Scientist: An aspartate near the end of a helix, right beside a leucine, stands out on this target, a polymerase beta nucleotidyltransferase domain-containing protein from Chloroflexota. The binder is a nanobody, numbered sequentially rather than by an antibody scheme.

Target: MPTIAPEALAHYRATARRHAKEREQALVAYRERAWAVAKAATTLLKATYGVERVVLFGSLARNESCFPHSDVDLVAWGLPEHLHYRVVAQLLDLDTSIAIDLLRGEELSERLQRRIAAEGVEL

Starting binder: DVQLQASGGGSVQAGGSLRLSCVASQNISINDARGWYRQVPGSQRERVALIIADVILYAGSVEGRFTISRDNAKNSIYLQMNNLKPEDSAVYYCRALLRESYWGQGTQVTVSS

Modelled complex:
């Protein structure tokens, strides 16, 4: 089996460390941006539409790795059903690079209720 | 309803700076979104910057160069635009987002090479 020269191995390791650092920085930047969008959405929901409660769930809320293409998953209580599509349109206009998934708490399945109870973050 | 007056546009060389101002006819709660948008003829309006409560969002193309700020005592928001590029040339509009959107008249920004 061929043996990798010490100089080539050192180069591969340096490149790998740089790429790992770049990936970590990208994840931090995405998480900060996604949290800012979640807070902006919550303020809009509460102040403009009188929403009573907003909970973040999904990958951003979990104590796990967050990939840059994950949605911001929100559930809101006190949003009338007939306003849902209008509000979703306004939320998507906050940041076109981050998708927001908005559910009404009054219509959650039992499975989603348990998931949100287990992992949700009150906003 | 709410009337918004935008000002501060003009012509500038690339690398220059401009500061836009937008005054509202009445107080707007810090919990209601206010922002700056821009439009080039033939394109849709693009969100440049938005402020709501303690959250500020920027378009990626302007982050690090533009700064939105708010002065509630003057019913005003501002956009400090630094290191301007020709691609920043557009009509800039301010917006207040309550249940409905209210828009100011546009102010032209032109950046020459």
């Amino acid at each position: 089996m061929p043996t990798i020269a010490p100089e080539a191995l050192a180069h591969y390791r340096a490149t790998a460390r740089r790429h790992a650092k770049e990936r970590e920085q990208a994840l931090v930047a995405y998480r900060e941006r996604a949290w800012a969008v979640a807070k902006a959405a919550t303020t809009l929901l509460k102040a403009t539409y009188g929403v009573e409660r907003v909970v973040l769930f999904g990958s951003l809320a979990r104590n796990e790795s967050c990939f840059p293409h994950s949605d911001v998953d929100l559930v809101a209580w006190g949003l009338p059903e007939h306003l849902h599509y209008r509000v979703v349109a306004q939320l998507l206009d906050l940041d076109t690079s981050i998708a927001i998934d908005l559910l009404r708490g009054e219509e959650l399945s039992e499975r989603l209720q348990r998931r949100i109870a287990a992992e949700g973050v009150e906003l | 309803d709410v009337q918004l007056q935008a000002s501060g546009g003009g012509s500038v060389q690339a690398g220059g700076s401009l500061r836009l101002s937008c005054v509202a006819s009445q107080n707007i709660s810090i919990n209601d979104a206010r922002g700056w948008y821009r439009q080039v003829p033939g394109s849709q309006r693009e969100r440049v910057a938005l402020i709501i409560a303690d959250v500020i969002l920027y378009a990626g193309s302007v982050e690090g160069r533009f700064t939105i700020s708010r002065d509630n005592a003057k019913n005003s928001i501002y956009l400090q635009m630094n290191n301007l590029k020709p691609e920043d040339s557009a009509v800039y509009y301010c917006r207040a987002l309550l249940r409905e959107s209210y828009w100011g008249q546009g102010t032209q920004v032109t950046v020459s090479s």

How does the binder meet that aspartate, D93?

Colleague: All the structures and binding outcomes here are computed, not measured. Binder R95 forms a salt bridge with target D93, while binder R47 forms one with target D95 and hydrogen-bonds to the target's L94 backbone. CDR2 lies against the target helix carrying A36, A40 and T43, and CDR3 reaches target T48, Y49 and Q90. Each round is compared with the reference, the best design so far.

Scientist: Consider L50S in CDR2 with L97R and L98F in CDR3. Do they raise, lower or preserve predicted binding?

Colleague: They lower it sharply. Binder L97 rests against target Q90, while L50 grazes target L94 and L98 grazes target T48 and Q90. With all three leucines replaced, no reliable complex emerges, and the blame can't be assigned.

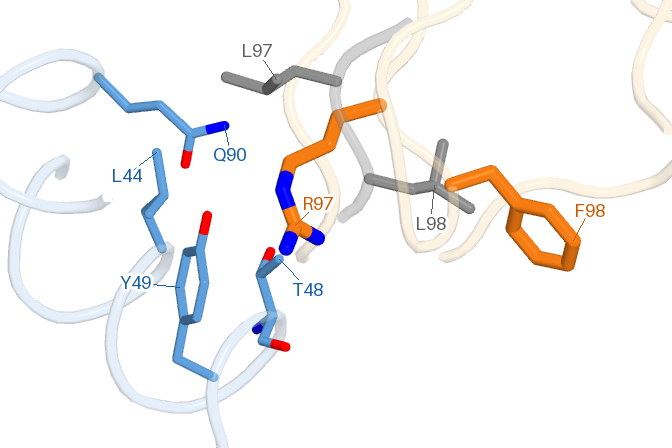
L97R and L98F are overlaid on the earlier pose near target L44, T48, Y49 and Q90, with old side chains gray, new ones orange and target residues blue. Throughout, dashed lines are the polar contacts of just the one model drawn; the text counts only contacts that most of the models share.

Scientist: What does R99Q, in CDR3, do to predicted binding?

Colleague: It weakens it greatly. Binder R99 lies along target T48 and Y49, hydrogen-bonds to the T48 backbone and uses its own backbone to bond with target R86. Glutamine gives no dependable pose, perhaps because it lacks arginine's reach and charged tip.

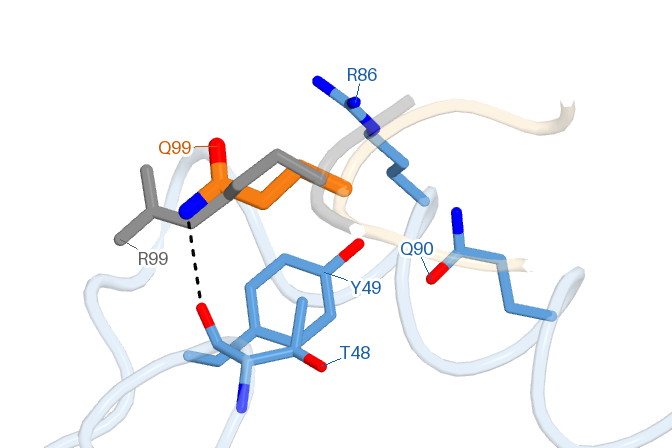
R99Q is shown with target T48, Y49, R86 and Q90.

Scientist: Is modelled binding lower or higher after I52F and L57R in CDR2, plus R99K?

Colleague: Far lower. Binder I52 sits on target A40, T43 and L44, and L57 on target A36, V37 and L94. These largely nonpolar surfaces may resent a ring or a charge, but the variant has no trustworthy pose and lysine at 99 could also be responsible.

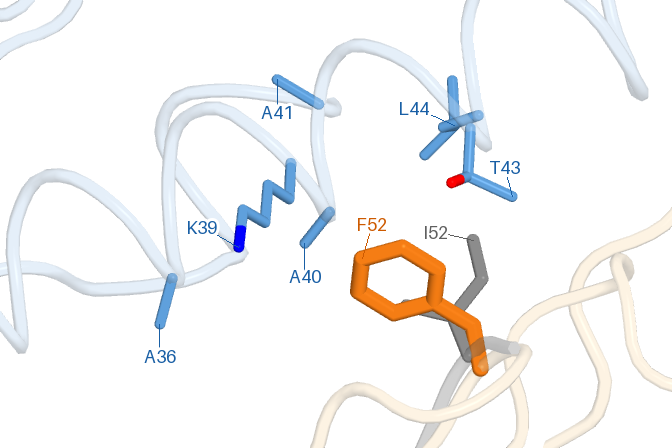
I52F is overlaid on the earlier pose near target A40, T43 and L44.

Scientist: Is predicted binding better after I52L alone, or not?

Colleague: Not. It's much worse. Isoleucine's fit against target A40, T43 and L44 gives way to an uncertain placement of the binder. Leucine is the same size but branches farther from the backbone, which suggests that shape matters here.

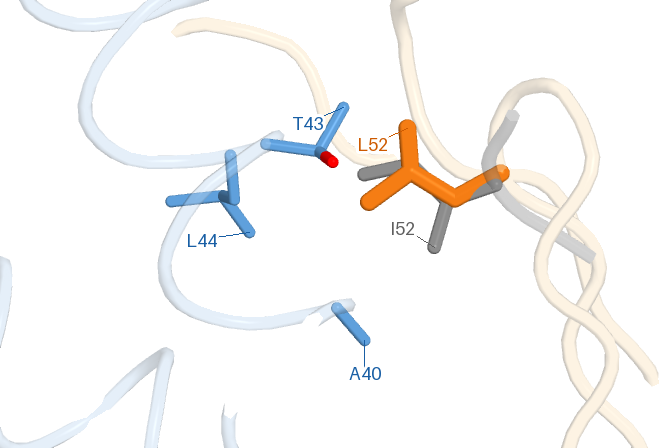
I52L is shown with target A40, T43 and L44.

Scientist: Should L97N be considered a downgrade from the reference?

Colleague: Yes, a large predicted downgrade. Leucine leans on target Q90, whereas asparagine yields no convincing complex. An amide might seem a good partner for glutamine, but this contact probably relies on nonpolar surface.

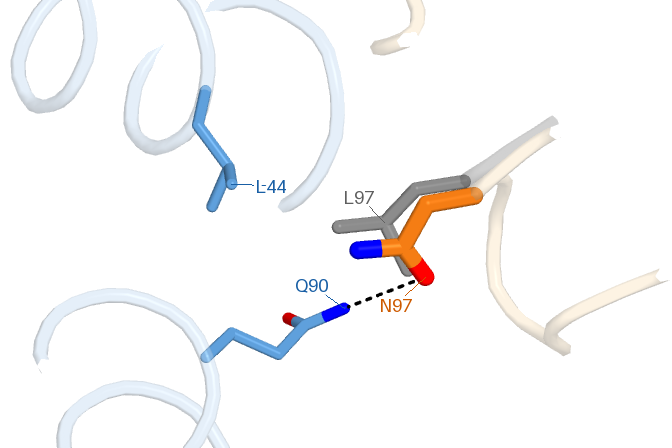
L97N is shown with target L44 and Q90.

Scientist: True or false: L98F by itself would cost the binder some of its predicted binding.

Colleague: True, a great deal is lost. Binder L98 only brushes target T48 and Q90, yet phenylalanine leaves the pose unresolved. Such light contacts don't explain so large an effect.

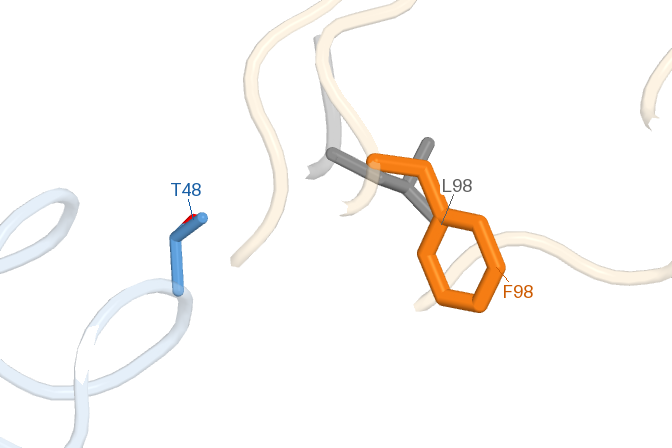
L98F is shown with target T48.

Scientist: Consider R99N. Does it raise, lower or preserve binding in the prediction?

Colleague: It lowers it steeply, and no credible pose remains. Asparagine is shorter still than glutamine, so it presumably can't cover target T48 and Y49 while bonding to the T48 backbone as arginine does.

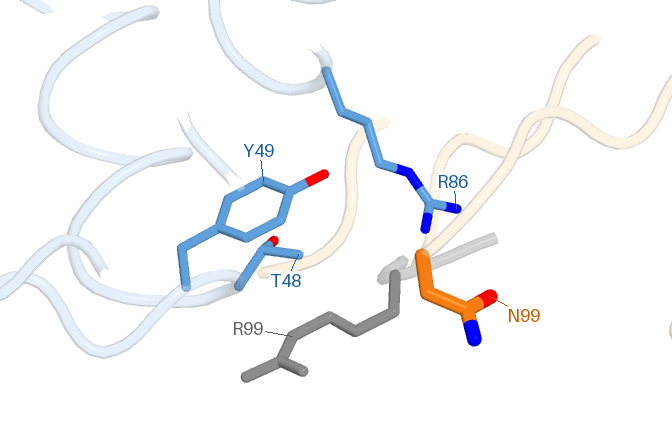
R99N is shown with target T48, Y49 and R86.

Scientist: What does N31D, in CDR1, do to computed binding?

Colleague: It weakens it. Binder N31 rests on target T43, while the aspartate shifts to target A47. Binder L98 gains a backbone hydrogen bond to target Q90, but that doesn't compensate. A charge may be poorly suited beside these neutral residues.

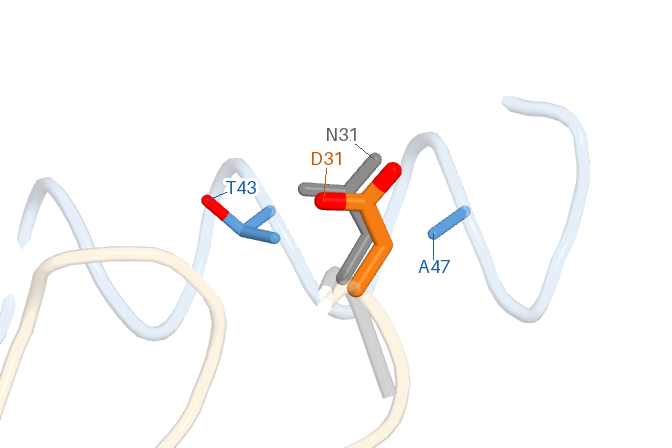
N31D is shown with target T43 and A47.

Scientist: Is expected binding lower or higher after I52F, L97Y and R99Y?

Colleague: Much lower. Aromatic rings displace the binder side chains that meet target T43, Q90 and Y49, among others, and the complex can't be placed reliably. Crowding is plausible, though no single replacement is isolated.

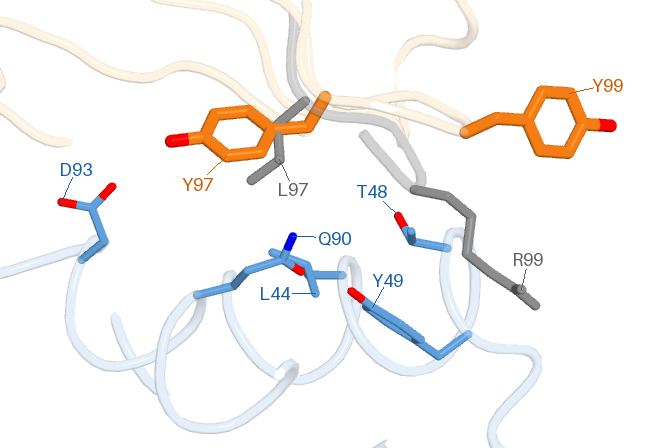
R99Y and L97Y are overlaid on the earlier pose near target L44, T48, Y49, Q90 and D93.

Scientist: Is predicted binding better after L50Y, A53L and Y58S, all in CDR2?

Colleague: No, it's far worse. Binder L50 skims target L94, A53 skims target T43, and Y58 has no consistent partner. The variant has no dependable pose, and those sparse contacts don't reveal why.

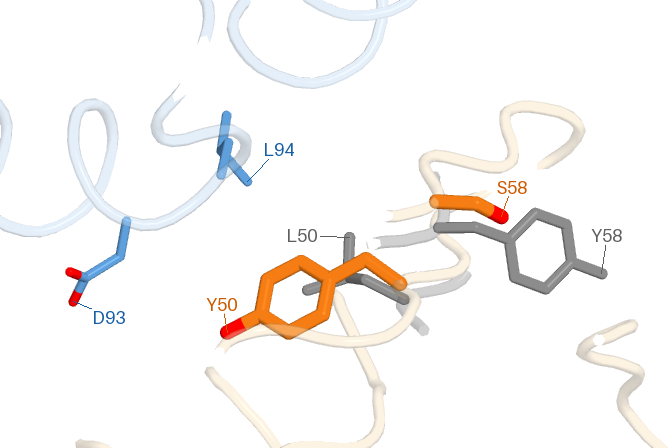
L50Y and Y58S are shown with target D93 and L94.

Scientist: Would L50W count as a downgrade from the reference?

Colleague: No, a predicted upgrade, and it becomes the reference. Where leucine hardly reaches target L94, tryptophan presses against it and hydrogen-bonds to the target's D93 backbone. Binder R47 also settles onto L94, though binder I52 loses target L44. The indole probably suits this spot by offering both a broad nonpolar face and an NH donor.

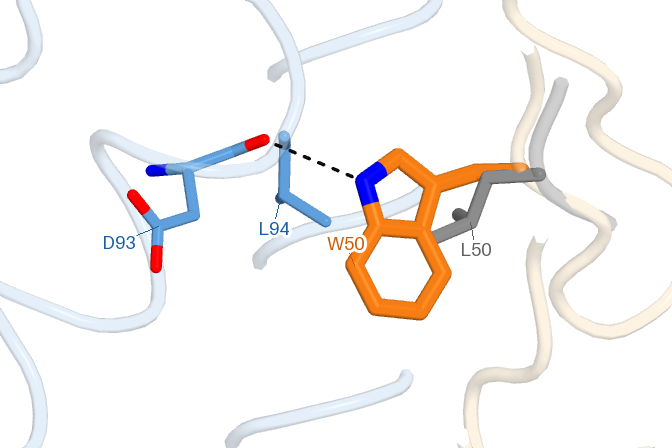
L50W is shown with target D93 and L94.

Scientist: True or false: A53G would cost the binder some modelled binding.

Colleague: False; it gains, so G53 joins W50 in the reference. Both alanine and glycine just graze target T43. Binder I52 loses its contact with target A40, and binder R99 its backbone bond to target R86, so the contacts don't account for the gain. Glycine may let the loop turn more comfortably.

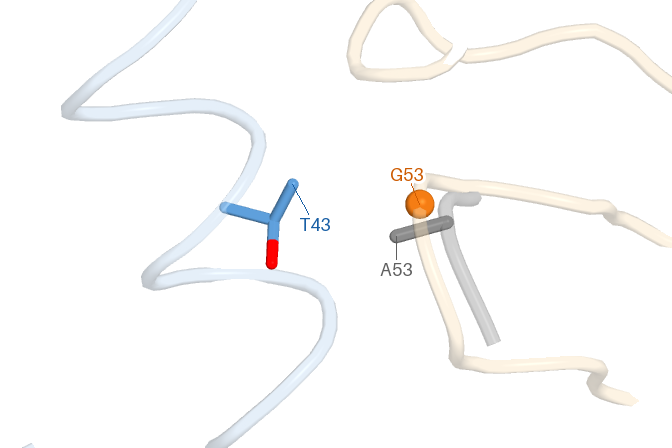
A53G is shown with target T43.

Scientist: Consider W50K. Does it raise, lower or preserve predicted binding?

Colleague: It lowers it drastically. Tryptophan's hold on target L94 and the D93 backbone gives way to no reliable pose. Lysine can donate hydrogen bonds, and acidic residues are close, but it likely makes a poor cover for a leucine.

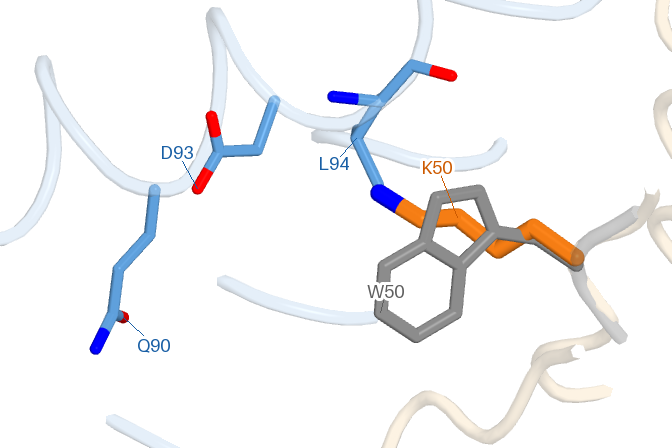
W50K is overlaid on the earlier pose near target Q90, D93 and L94.

Scientist: What does G53L do to expected binding?

Colleague: It weakens it severely, even though leucine makes firmer contact with target T43. Binder N31 moves from T43 to target A47, and binder W50 picks up target A40 and L44. Meanwhile binder D32 loses a hydrogen bond to target T48, and binder R47 stops pressing on target D95. Bulk at 53 seems to push the interface out of its preferred arrangement.

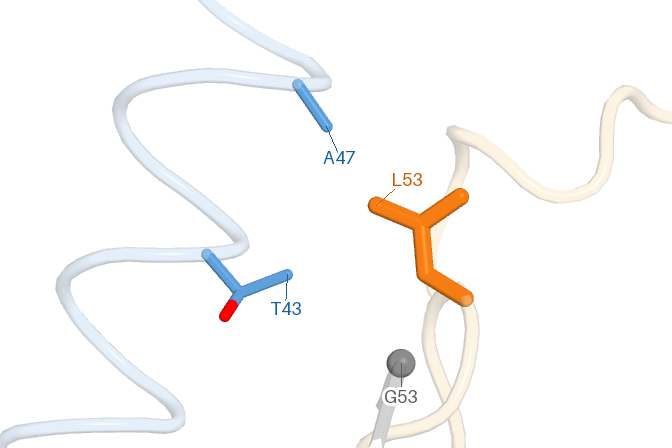
G53L is shown with target T43 and A47.

Scientist: Is computed binding lower or higher after D32Q in CDR1, with L97I and S101D in CDR3?

Colleague: Higher, and all three enter the reference. Binder Q32 gives up aspartate's hydrogen bond to target T48 and only brushes it and A47. Binder I97 keeps the contact with target Q90, which D101 now grazes, unlike serine. Elsewhere, binder framework residue Y37 gains a hydrogen bond to the target's D93 backbone, and binder R95 nestles against D93. That closer grip may explain the gain, but no single replacement can take the credit.

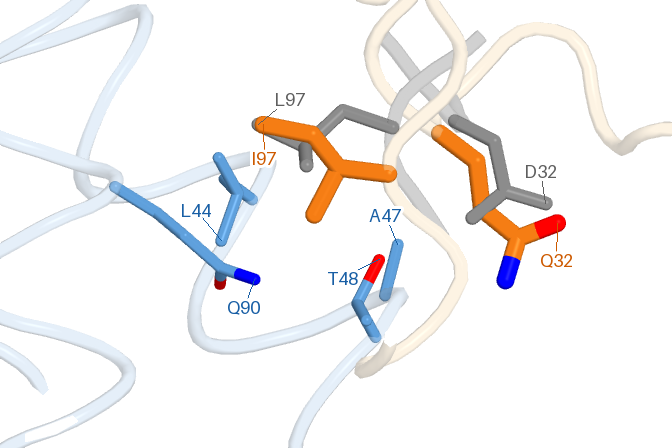
L97I and D32Q are shown with target L44, A47, T48 and Q90.

Scientist: Is predicted binding better after V55T, in CDR2, or not?

Colleague: Not better; it's about the same, so the reference keeps valine. Binder V55 touches target A36, K39 and A40, and threonine retains the two alanines. Their similar branched shapes probably make the hydroxyl tolerable.

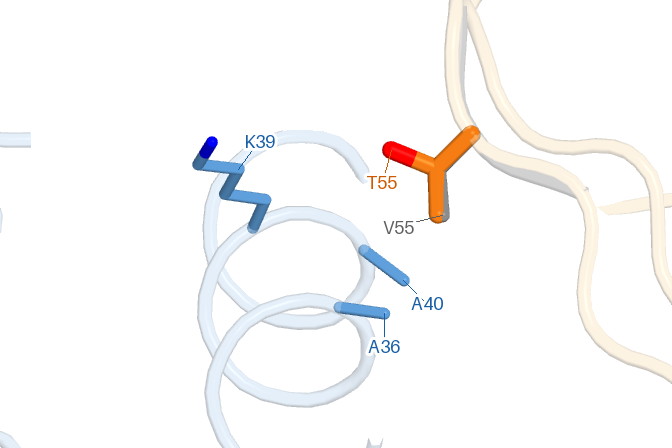
V55T is shown with target A36, K39 and A40.

Scientist: Should N31D, W50L and I97L together be considered a downgrade?

Colleague: Yes, a predicted downgrade. Binder D31 stays on target T43, but L50 loses the bond to the target's D93 backbone and scarcely meets L94, while L97 only skims target L44, T48 and Q90. Binder Y37 loses its D93 bond, and binder R95 and R47 loosen against target D93 and D95. Binder I52 regains target A40 and L44, and binder L98 bonds to target Q90, without making up the loss. This fits the separate results at 31 and 50, but leaves the effect of 97 unresolved.

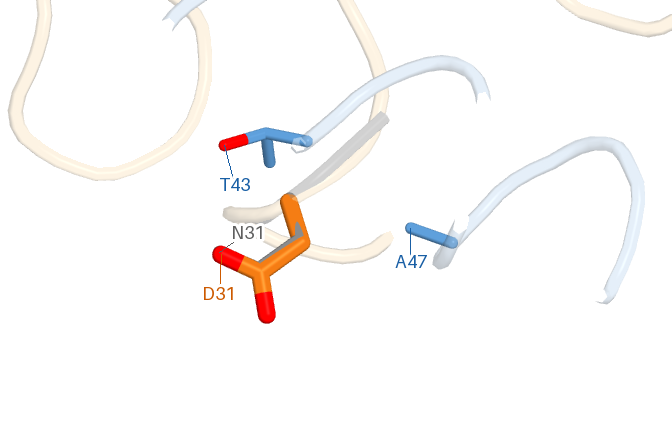
N31D is shown with target T43 and A47.

Scientist: Which design comes out best overall?

Colleague: The one carrying D32Q, L50W, A53G, L97I and S101D. It is predicted to bind far better than the start, with a confidently modelled interface.

Final binder: DVQLQASGGGSVQAGGSLRLSCVASQNISINQARGWYRQVPGSQRERVAWIIGDVILYAGSVEGRFTISRDNAKNSIYLQMNNLKPEDSAVYYCRAILREDYWGQGTQVTVSS

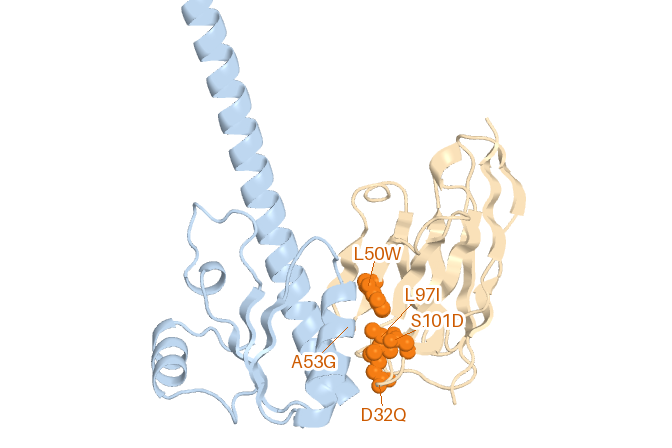
The whole final complex shows the target in pale blue, the binder in pale orange and side chains that differ from the start as orange spheres.

Scientist: So what does this target want from a binder?

Colleague: The predictions favor a close grip on target D93, L94 and D95. Binder R95 and R47 supply the salt bridges, Y37 and W50 donate hydrogen bonds to the D93 backbone, and W50 and L57 cover L94. Along the target's A36 to T43 stretch, they favor compact binder side chains: isoleucine at 52, valine or threonine at 55, glycine at 53 and neutral asparagine at 31. In CDR3, they favor isoleucine or leucine at 97 against target Q90, and arginine at 99 across target T48 and Y49.

They disfavor lysine at binder position 50, leucine at 52 or 53, aspartate at 31, asparagine at 97, phenylalanine at 98 and shorter amides at 99.